# Residue replacements in a nanobody against a bis(5'-nucleosyl)-tetraphosphatase

The starting design was a 112-residue nanobody placed against a helix, a short strand and neighbouring loops of the asymmetrical bis(5'-nucleosyl)-tetraphosphatase from Clostridiaceae. All structures and binding effects described here were computed, not measured.

Target sequence: MGIQFGQEREKSYGAVIINEKKEFLLIRHKNGGHWDFPKGHKEAGESSKETALREVLEETGLTVRLIEGFKEKSRYSPKPGVEKTVTFYLGFSMGEVQIQEEEILDFEYLTYDEAKARITFKESKSIIASAKQFIDTYLQSNED

Starting nanobody, numbered sequentially rather than by an antibody scheme: EVQLVESGGGLVQAGGSLRLSCVASGILLSKVIMAWYRQPPGNERDWVATIYRSILKYADSVKGRFTVSRDNAKNTLYLQMNSLEPEDTATYYCWDVNRDIWGQGTLVTVSS

Computed backbone of the complex, before any changes:
Amino acid sequence: MGIQFGQEREKSYGAVIINEKKEFLLIRHKNGGHWDFPKGHKEAGESSKETALREVLEETGLTVRLIEGFKEKSRYSPKPGVEKTVTFYLGFSMGEVQIQEEEILDFEYLTYDEAKARITFKESKSIIASAKQFIDTYLQSNED
Amino acid sequence: EVQLVESGGGLVQAGGSLRLSCVASGILLSKVIMAWYRQPPGNERDWVATIYRSILKYADSVKGRFTVSRDNAKNTLYLQMNSLEPEDTATYYCWDVNRDIWGQGTLVTVSS
Repeated sequence: MGIQFGQEREKSYGAVIINEKKEFLLIRHKNGGHWDFPKGHKEAGESSKETALREVLEETGLTVRLIEGFKEKSRYSPKPGVEKTVTFYLGFSMGEVQIQEEEILDFEYLTYDEAKARITFKESKSIIASAKQFIDTYLQSNED
Repeated sequence: EVQLVESGGGLVQAGGSLRLSCVASGILLSKVIMAWYRQPPGNERDWVATIYRSILKYADSVKGRFTVSRDNAKNTLYLQMNSLEPEDTATYYCWDVNRDIWGQGTLVTVSS
């Protein structure tokens, strides 16, 4: 007796990235022209955090100091028969942006409102909203 | 537990070369994102280069002159600096990005 699932599951890991001005980094993928966060698939021997940091480095040239306490997931179907879950961390960027031109068309640091409007997919709009709330709470705690 | 120790700094004339080393303990350099930063006297730390597995990224100011490499058997990260200029004068640090751990730094002085 065979068990066949009609749904393929895909997992990716990435990060919401902010700079010292609290602007959010978005990248535009060549495939489809979508504006989103950097993300990608895990490689052998990596943890979820290591994957996120590597994908950011690979696609944008940046390193990221992750902020503890933020880990959010989006879930969607990119095509029939596939369910994709993306886990996002949050961190401050360090270094100079050097996009991976083979796969990335463009990048921009944007205010929250601009970034939310620019993001292509509603699931990533939900992610940036969670990140904004978290950052505002984080900054409020540090003002004391 | 995790320790990074830079060495190889010193005084060198403009146009010269120098190789810095960063010896790691408590981690495997092959499995973490590592970076070189430098801090010129009286200034902020500036990014120099990043290495992870086969991914290498360099600041525009050092491209073509500096090369990062790693010796996994010695668990040592290297920064080869060629065609040095007085503006390269700085304390150079290696950084374990994943753990946010810095070495103590090694001073490079480039005289004109």

Binder Ile33, Thr50 and Ile55 gathered around Leu57 on the target helix. Framework residues Tyr37 and Trp47 lay against the target loop from Met94 to Gln98. Salt bridges joined binder Arg53 to target Glu43 and binder Asp100 to target Arg65.

## Round 1: Y52K and R53H

The CDR2 replacements Y52K and R53H weakened the modelled interaction. Tyr52 had hydrogen-bonded to target Glu46 and rested against Arg54, while binder Arg53 had paired with target Glu43. The variant could not be placed reliably, but a shorter, mostly neutral histidine probably could not sustain that salt bridge. The starting design remained the running best.

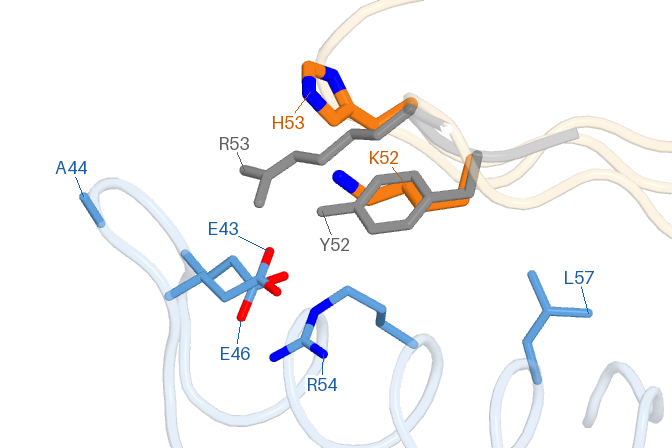
Y52K and R53H near target Glu43, Glu46 and Arg54, with old side chains gray, new ones orange and target residues blue. Each close-up shows one of several predicted models, with close polar atoms joined by dashes; only those that persist from model to model count as bonds in the text.

## Round 2: Y52F and W95R

With Y52F in CDR2 and W95R in CDR3, the modelled interaction became much stronger, and both were carried forward. Phe52 lost the hydrogen bond to target Glu46 but kept its ring against Arg54. Arg95 exchanged tryptophan's contact with target Met94 for a hydrogen bond to the backbone of Val64. The tyrosine hydroxyl seemed dispensable, although the gain could not be assigned to either replacement.

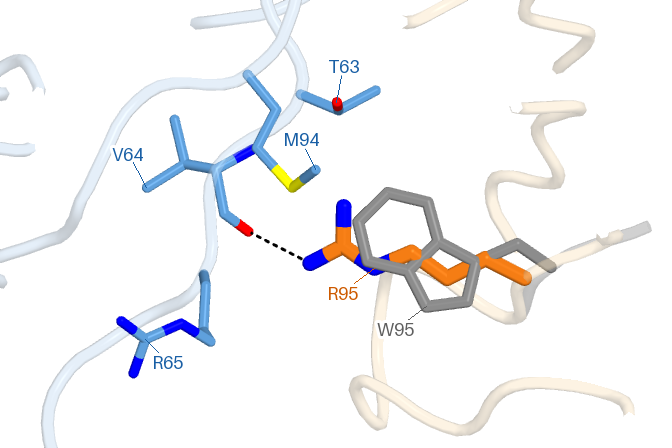
W95R beside target Thr63, Val64, Arg65 and Met94.

## Round 3: I55H

I55H in CDR2 made the modelled interaction much weaker and was dropped. Isoleucine had lain against target Leu57 and Glu58, whereas the histidine variant had no dependable placement. A rigid, polar ring was probably a poor cover for the leucine.

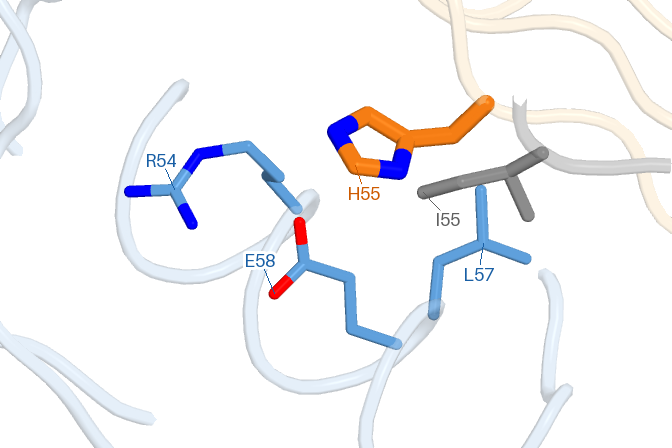
I55H beside target Arg54, Leu57 and Glu58.

## Round 4: I55M

I55M, at the same position, strengthened the modelled interaction and entered the running best. Methionine touched target Leu57 and Glu58 just as isoleucine had, so the contacts alone did not explain the gain. Its flexible, nonpolar chain may have fitted the helix surface more closely.

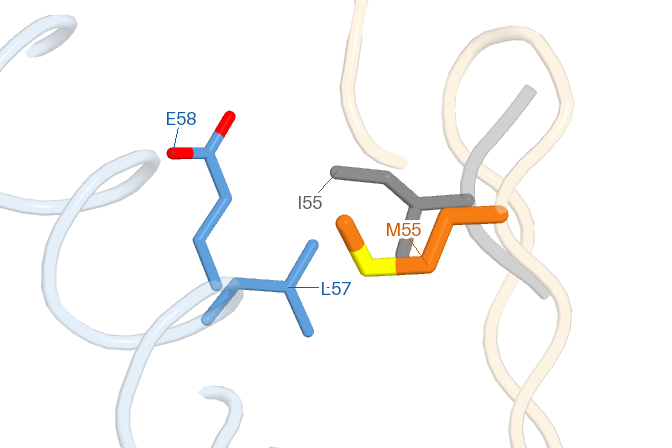
I55M beside target Leu57 and Glu58.

## Round 5: F52M and N98T

Combining F52M in CDR2 with N98T in CDR3 greatly weakened the modelled interaction, and neither was kept. Met52 retained phenylalanine's contacts with target Arg54 and Leu57. Thr98 rested on target Glu50, where asparagine had only grazed Glu50 and Leu53.

Elsewhere, the hydrogen bond to target Thr63 passed from binder Tyr37 to Thr50, Ile33 left target Leu57, and Trp47 left target Glu96. These changes suggested an unfavourable shift across the interface.

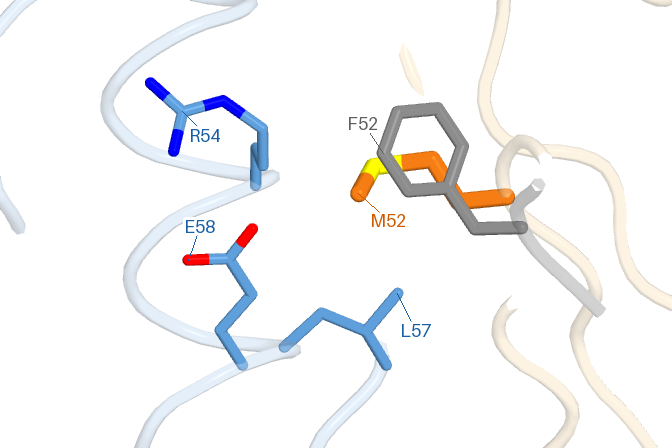
F52M near target Arg54, Leu57 and Glu58.

## Round 6: K57L and N98F

K57L in CDR2 and N98F in CDR3 gave a much weaker modelled interaction, leaving the running best unchanged. Binder Leu57 touched target Gly61, as lysine had. Phe98 reached beyond asparagine's marginal contacts to lie against target Lys49, Glu50 and Leu53, and binder Asp100 gained a salt bridge with target Arg65. These apparently favourable contacts did not account for the loss.

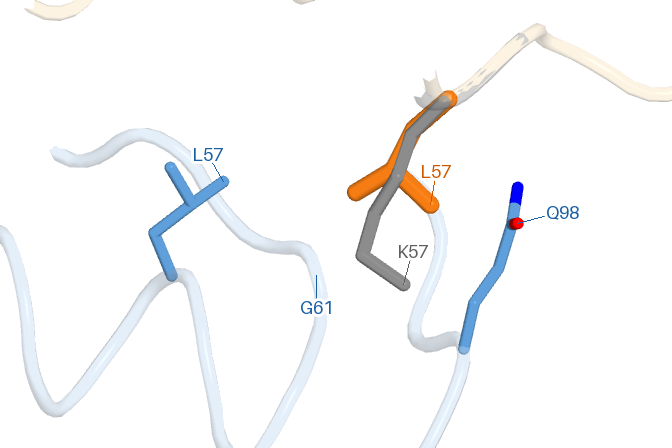
Binder K57L near target Leu57, Gly61 and Gln98.

## Round 7: N98F

N98F alone weakened the modelled interaction sharply and was not retained. Asparagine had made only glancing contact with the target helix, and no reliable arrangement emerged with phenylalanine. The larger ring was evidently unfavourable in this background even with binder Lys57 intact.

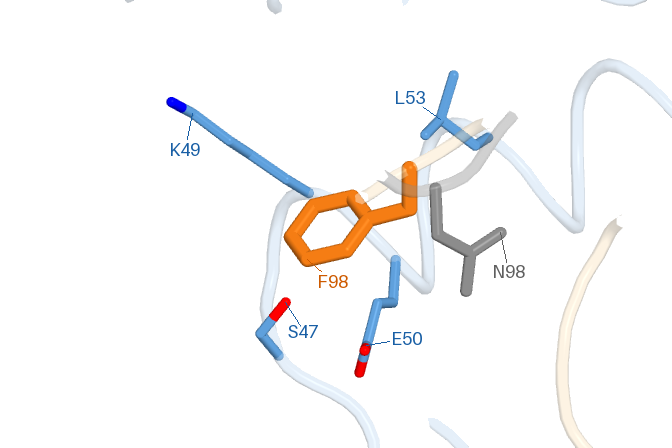
N98F near target Lys49, Glu50 and Leu53.

## Round 8: R53N and Y58W

After the CDR2 replacements R53N and Y58W, the modelled interaction was much weaker, and both were discarded. The variant's position was uncertain. Neutral asparagine could not reproduce the salt bridge to target Glu43, and a bulky tryptophan may have disturbed the backbone hydrogen bond between binder Tyr58 and target Gln98.

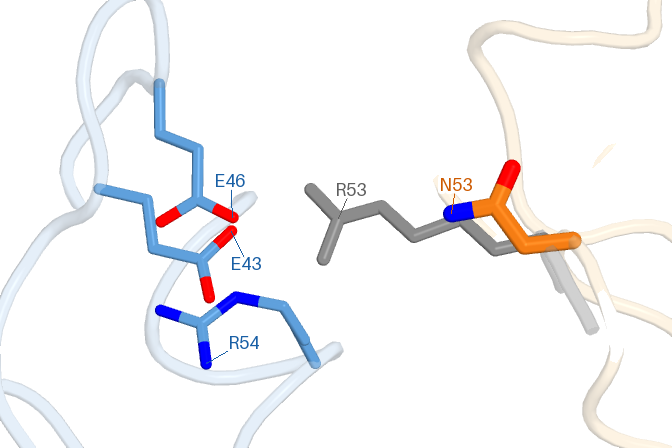
R53N, overlaid on the earlier design's pose, near target Glu43, Glu46 and Arg54.

## Round 9: F52W and R53Y

F52W with R53Y left the modelled interaction far weaker than that of the running best, which stood. No trustworthy complex was obtained. Tryptophan may have been too large for phenylalanine's place on target Arg54 and Leu57, and tyrosine removed the positive charge facing target Glu43.

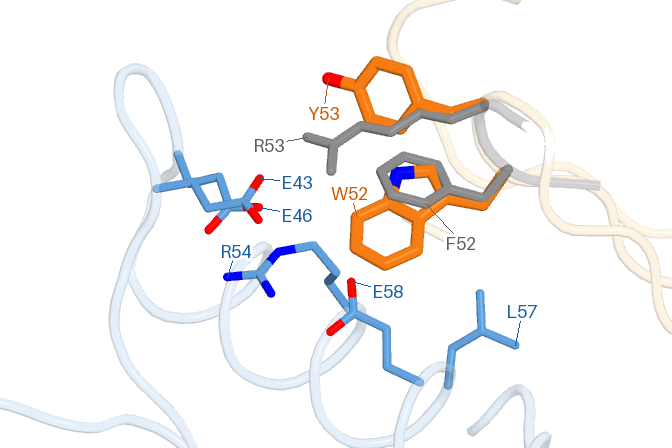
F52W and R53Y, overlaid on the earlier design's pose, near target Glu43, Arg54 and Leu57.

## Round 10: R53K and R95W

R53K in CDR2 and the reversion R95W in CDR3 weakened the modelled interaction greatly and were set aside. Lys53 paired with target Glu46 instead of Glu43 and remained near the like-charged Arg54. Trp95 gave up the hydrogen bond to target Val64 and returned to Met94.

Binder Ile33 lost target Leu57, which binder Lys57 now touched, and Trp102 lost target Met94. Binder Thr50 replaced Tyr37 as the hydrogen-bond partner of target Thr63. The shorter lysine may have shifted CDR2, but its effect was not isolated.

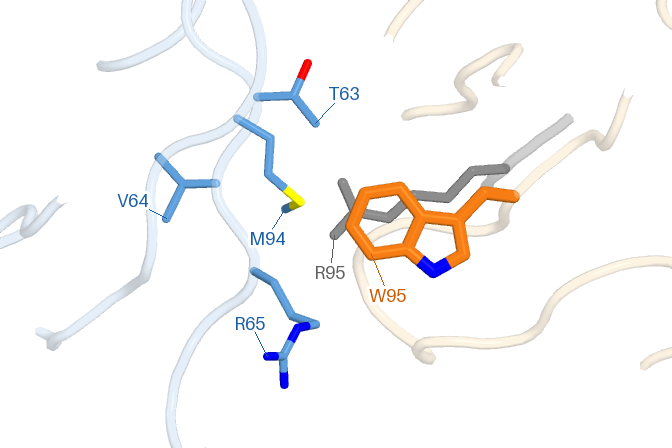
R95W beside target Thr63, Val64, Arg65 and Met94.

## Round 11: I33A and R95G

With I33A in CDR1 and R95G in CDR3, the modelled interaction became much weaker, so neither was adopted. Ile33 had covered target Leu53 and Leu57, and Arg95 had bonded to the backbone of target Val64. The variant had no well-defined placement, but trimming both side chains probably removed support at the helix and the strand together.

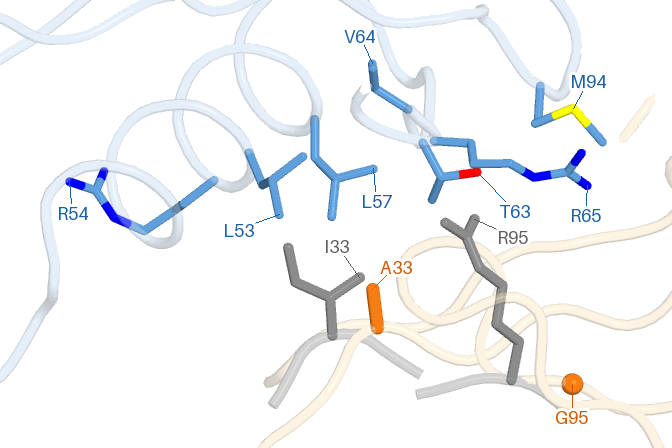
I33A and R95G near target Leu53, Leu57, Val64 and Met94.

## Round 12: R53H and N98E

The pair R53H and N98E produced a far weaker modelled interaction and was dropped. The new contacts could not be established. Histidine probably forfeited arginine's salt bridge to target Glu43, while glutamate would have brought a negative charge near target Glu50, where asparagine had been neutral.

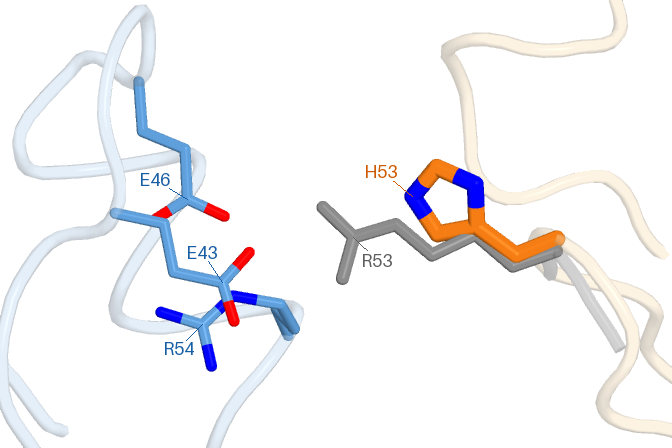
R53H, overlaid on the earlier design's pose, near target Glu43, Glu46 and Arg54.

## Round 13: R95W and N98F

Together, the CDR3 replacements R95W and N98F strengthened the modelled interaction and became part of the running best. Trp95 lay along target Thr63, Val64 and Arg65 in place of arginine's hydrogen bond. Phe98 settled on target Glu50 and Leu53, which asparagine had only brushed, and binder Val97 also reached Leu53. Binder Lys57 and Trp102 lost their contacts with target Gly61 and Met94, respectively.

Phe98 had been unfavourable alongside Arg95 in round 7, so its value depended on binder position 95. The two aromatic residues may have seated CDR3 against the strand and helix at once.

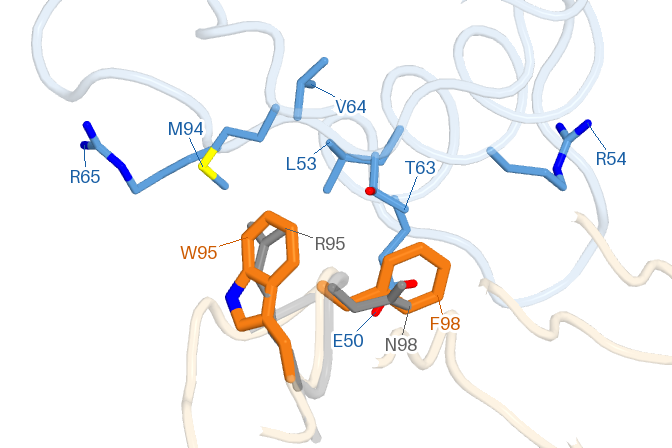
R95W and N98F near target Glu50, Leu53, Thr63, Val64 and Arg65.

## Round 14: T50G and F98Y

T50G in CDR2 and F98Y in CDR3 made the modelled interaction much weaker and were not kept. Glycine offered no lasting contact where threonine had touched target Leu57 and Thr63. Tyr98 kept target Glu50 and Leu53 and added Lys49.

Binder Ile33, Ala35 and Lys57 gained contacts with target Arg54, Thr63 and Gly61, respectively, but Phe52 left target Leu57. Uncovering that leucine plausibly outweighed the gains, although a cost from the new hydroxyl could not be excluded.

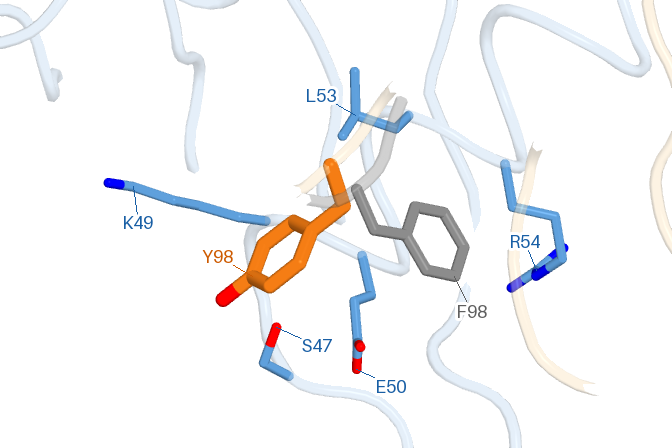
F98Y near target Lys49, Glu50 and Leu53.

## Round 15: I33F and D100E

Following I33F in CDR1 and D100E in CDR3, the modelled interaction weakened sharply, and the running best stood. The variant could not be positioned with confidence. Phenylalanine may have crowded isoleucine's site on target Leu53 and Leu57, and the longer glutamate may have altered the contact aspartate had made with target Arg65.

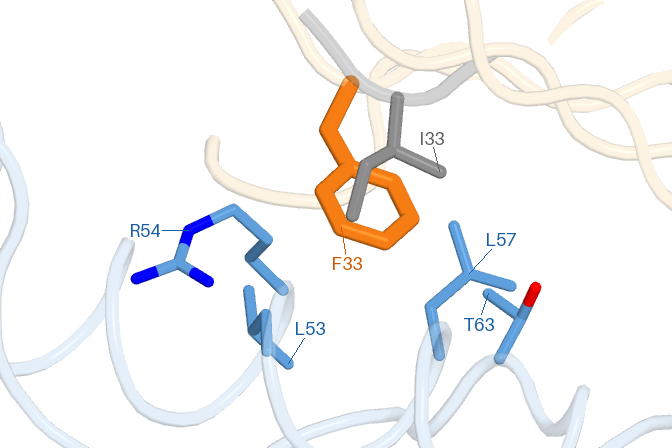
I33F near target Leu53, Arg54, Leu57 and Thr63.

## Round 16: Y58L and W95E

Y58L in CDR2 with W95E in CDR3 greatly weakened the modelled interaction, and both were discarded. Although the resulting geometry was unresolved, glutamate probably could not replace tryptophan's broad surface on target Thr63, Val64 and Arg65. Tyr58 had met target Gln98 through a backbone hydrogen bond, making leucine's effect harder to infer.

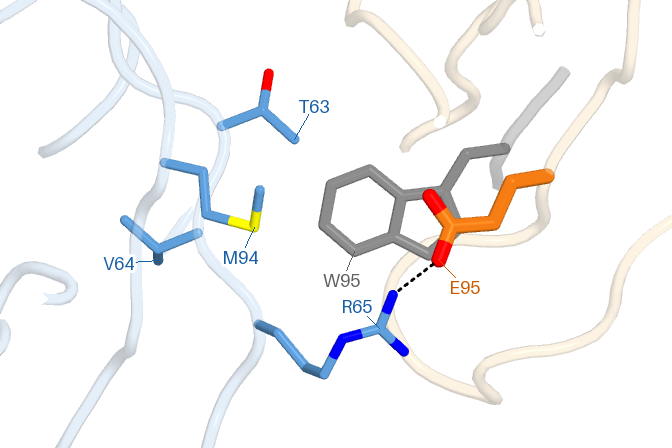
W95E beside target Thr63, Val64, Arg65 and Met94.

## Round 17: T50R and F52I

The CDR2 replacements T50R and F52I gave a much weaker modelled interaction and were not carried forward. No credible placement was found. Arginine was probably too long and too polar for threonine's site on target Leu57 and Thr63, and isoleucine lacked the flat ring that had covered target Arg54 and Leu57.

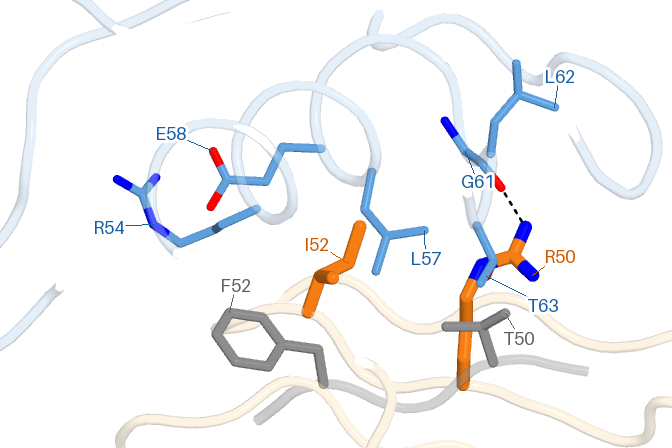
T50R and F52I near target Arg54, Leu57 and Thr63.

## The final design: Y52F, I55M and N98F

The best design overall came from round 13, with a modelled interaction much stronger than at the start. It carried Y52F, I55M and N98F, position 95 having returned to tryptophan.

Final sequence: EVQLVESGGGLVQAGGSLRLSCVASGILLSKVIMAWYRQPPGNERDWVATIFRSMLKYADSVKGRFTVSRDNAKNTLYLQMNSLEPEDTATYYCWDVFRDIWGQGTLVTVSS

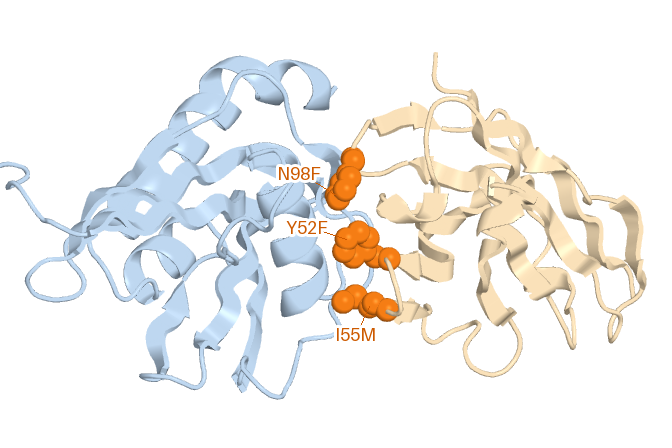
The final complex, with the target pale blue, the binder pale orange and the side chains changed by Y52F, I55M and N98F as orange spheres.

The predictions favoured a close, largely nonpolar cover over target Leu53 and Leu57. In the binder, this meant isoleucine at 33, compact threonine at 50, phenylalanine at 52 and flexible methionine at 55. In CDR3, Val97 touched the same helix, and Phe98 was favoured with Trp95 on the target strand but not with Arg95. Around this core, binder Arg53 paired with target Glu43, while binder Tyr37, Trp47 and Tyr58 held the target loop from Met94 to Gln98.

The predictions argued against histidine at binder position 55, and every variant that replaced Arg53 fared worse. Large size changes at 33 or 50, substitutes for Phe52, and glycine or glutamate at 95 also appeared best avoided. Apart from I55H, these cautions rested on paired replacements, so the contribution of each remained uncertain.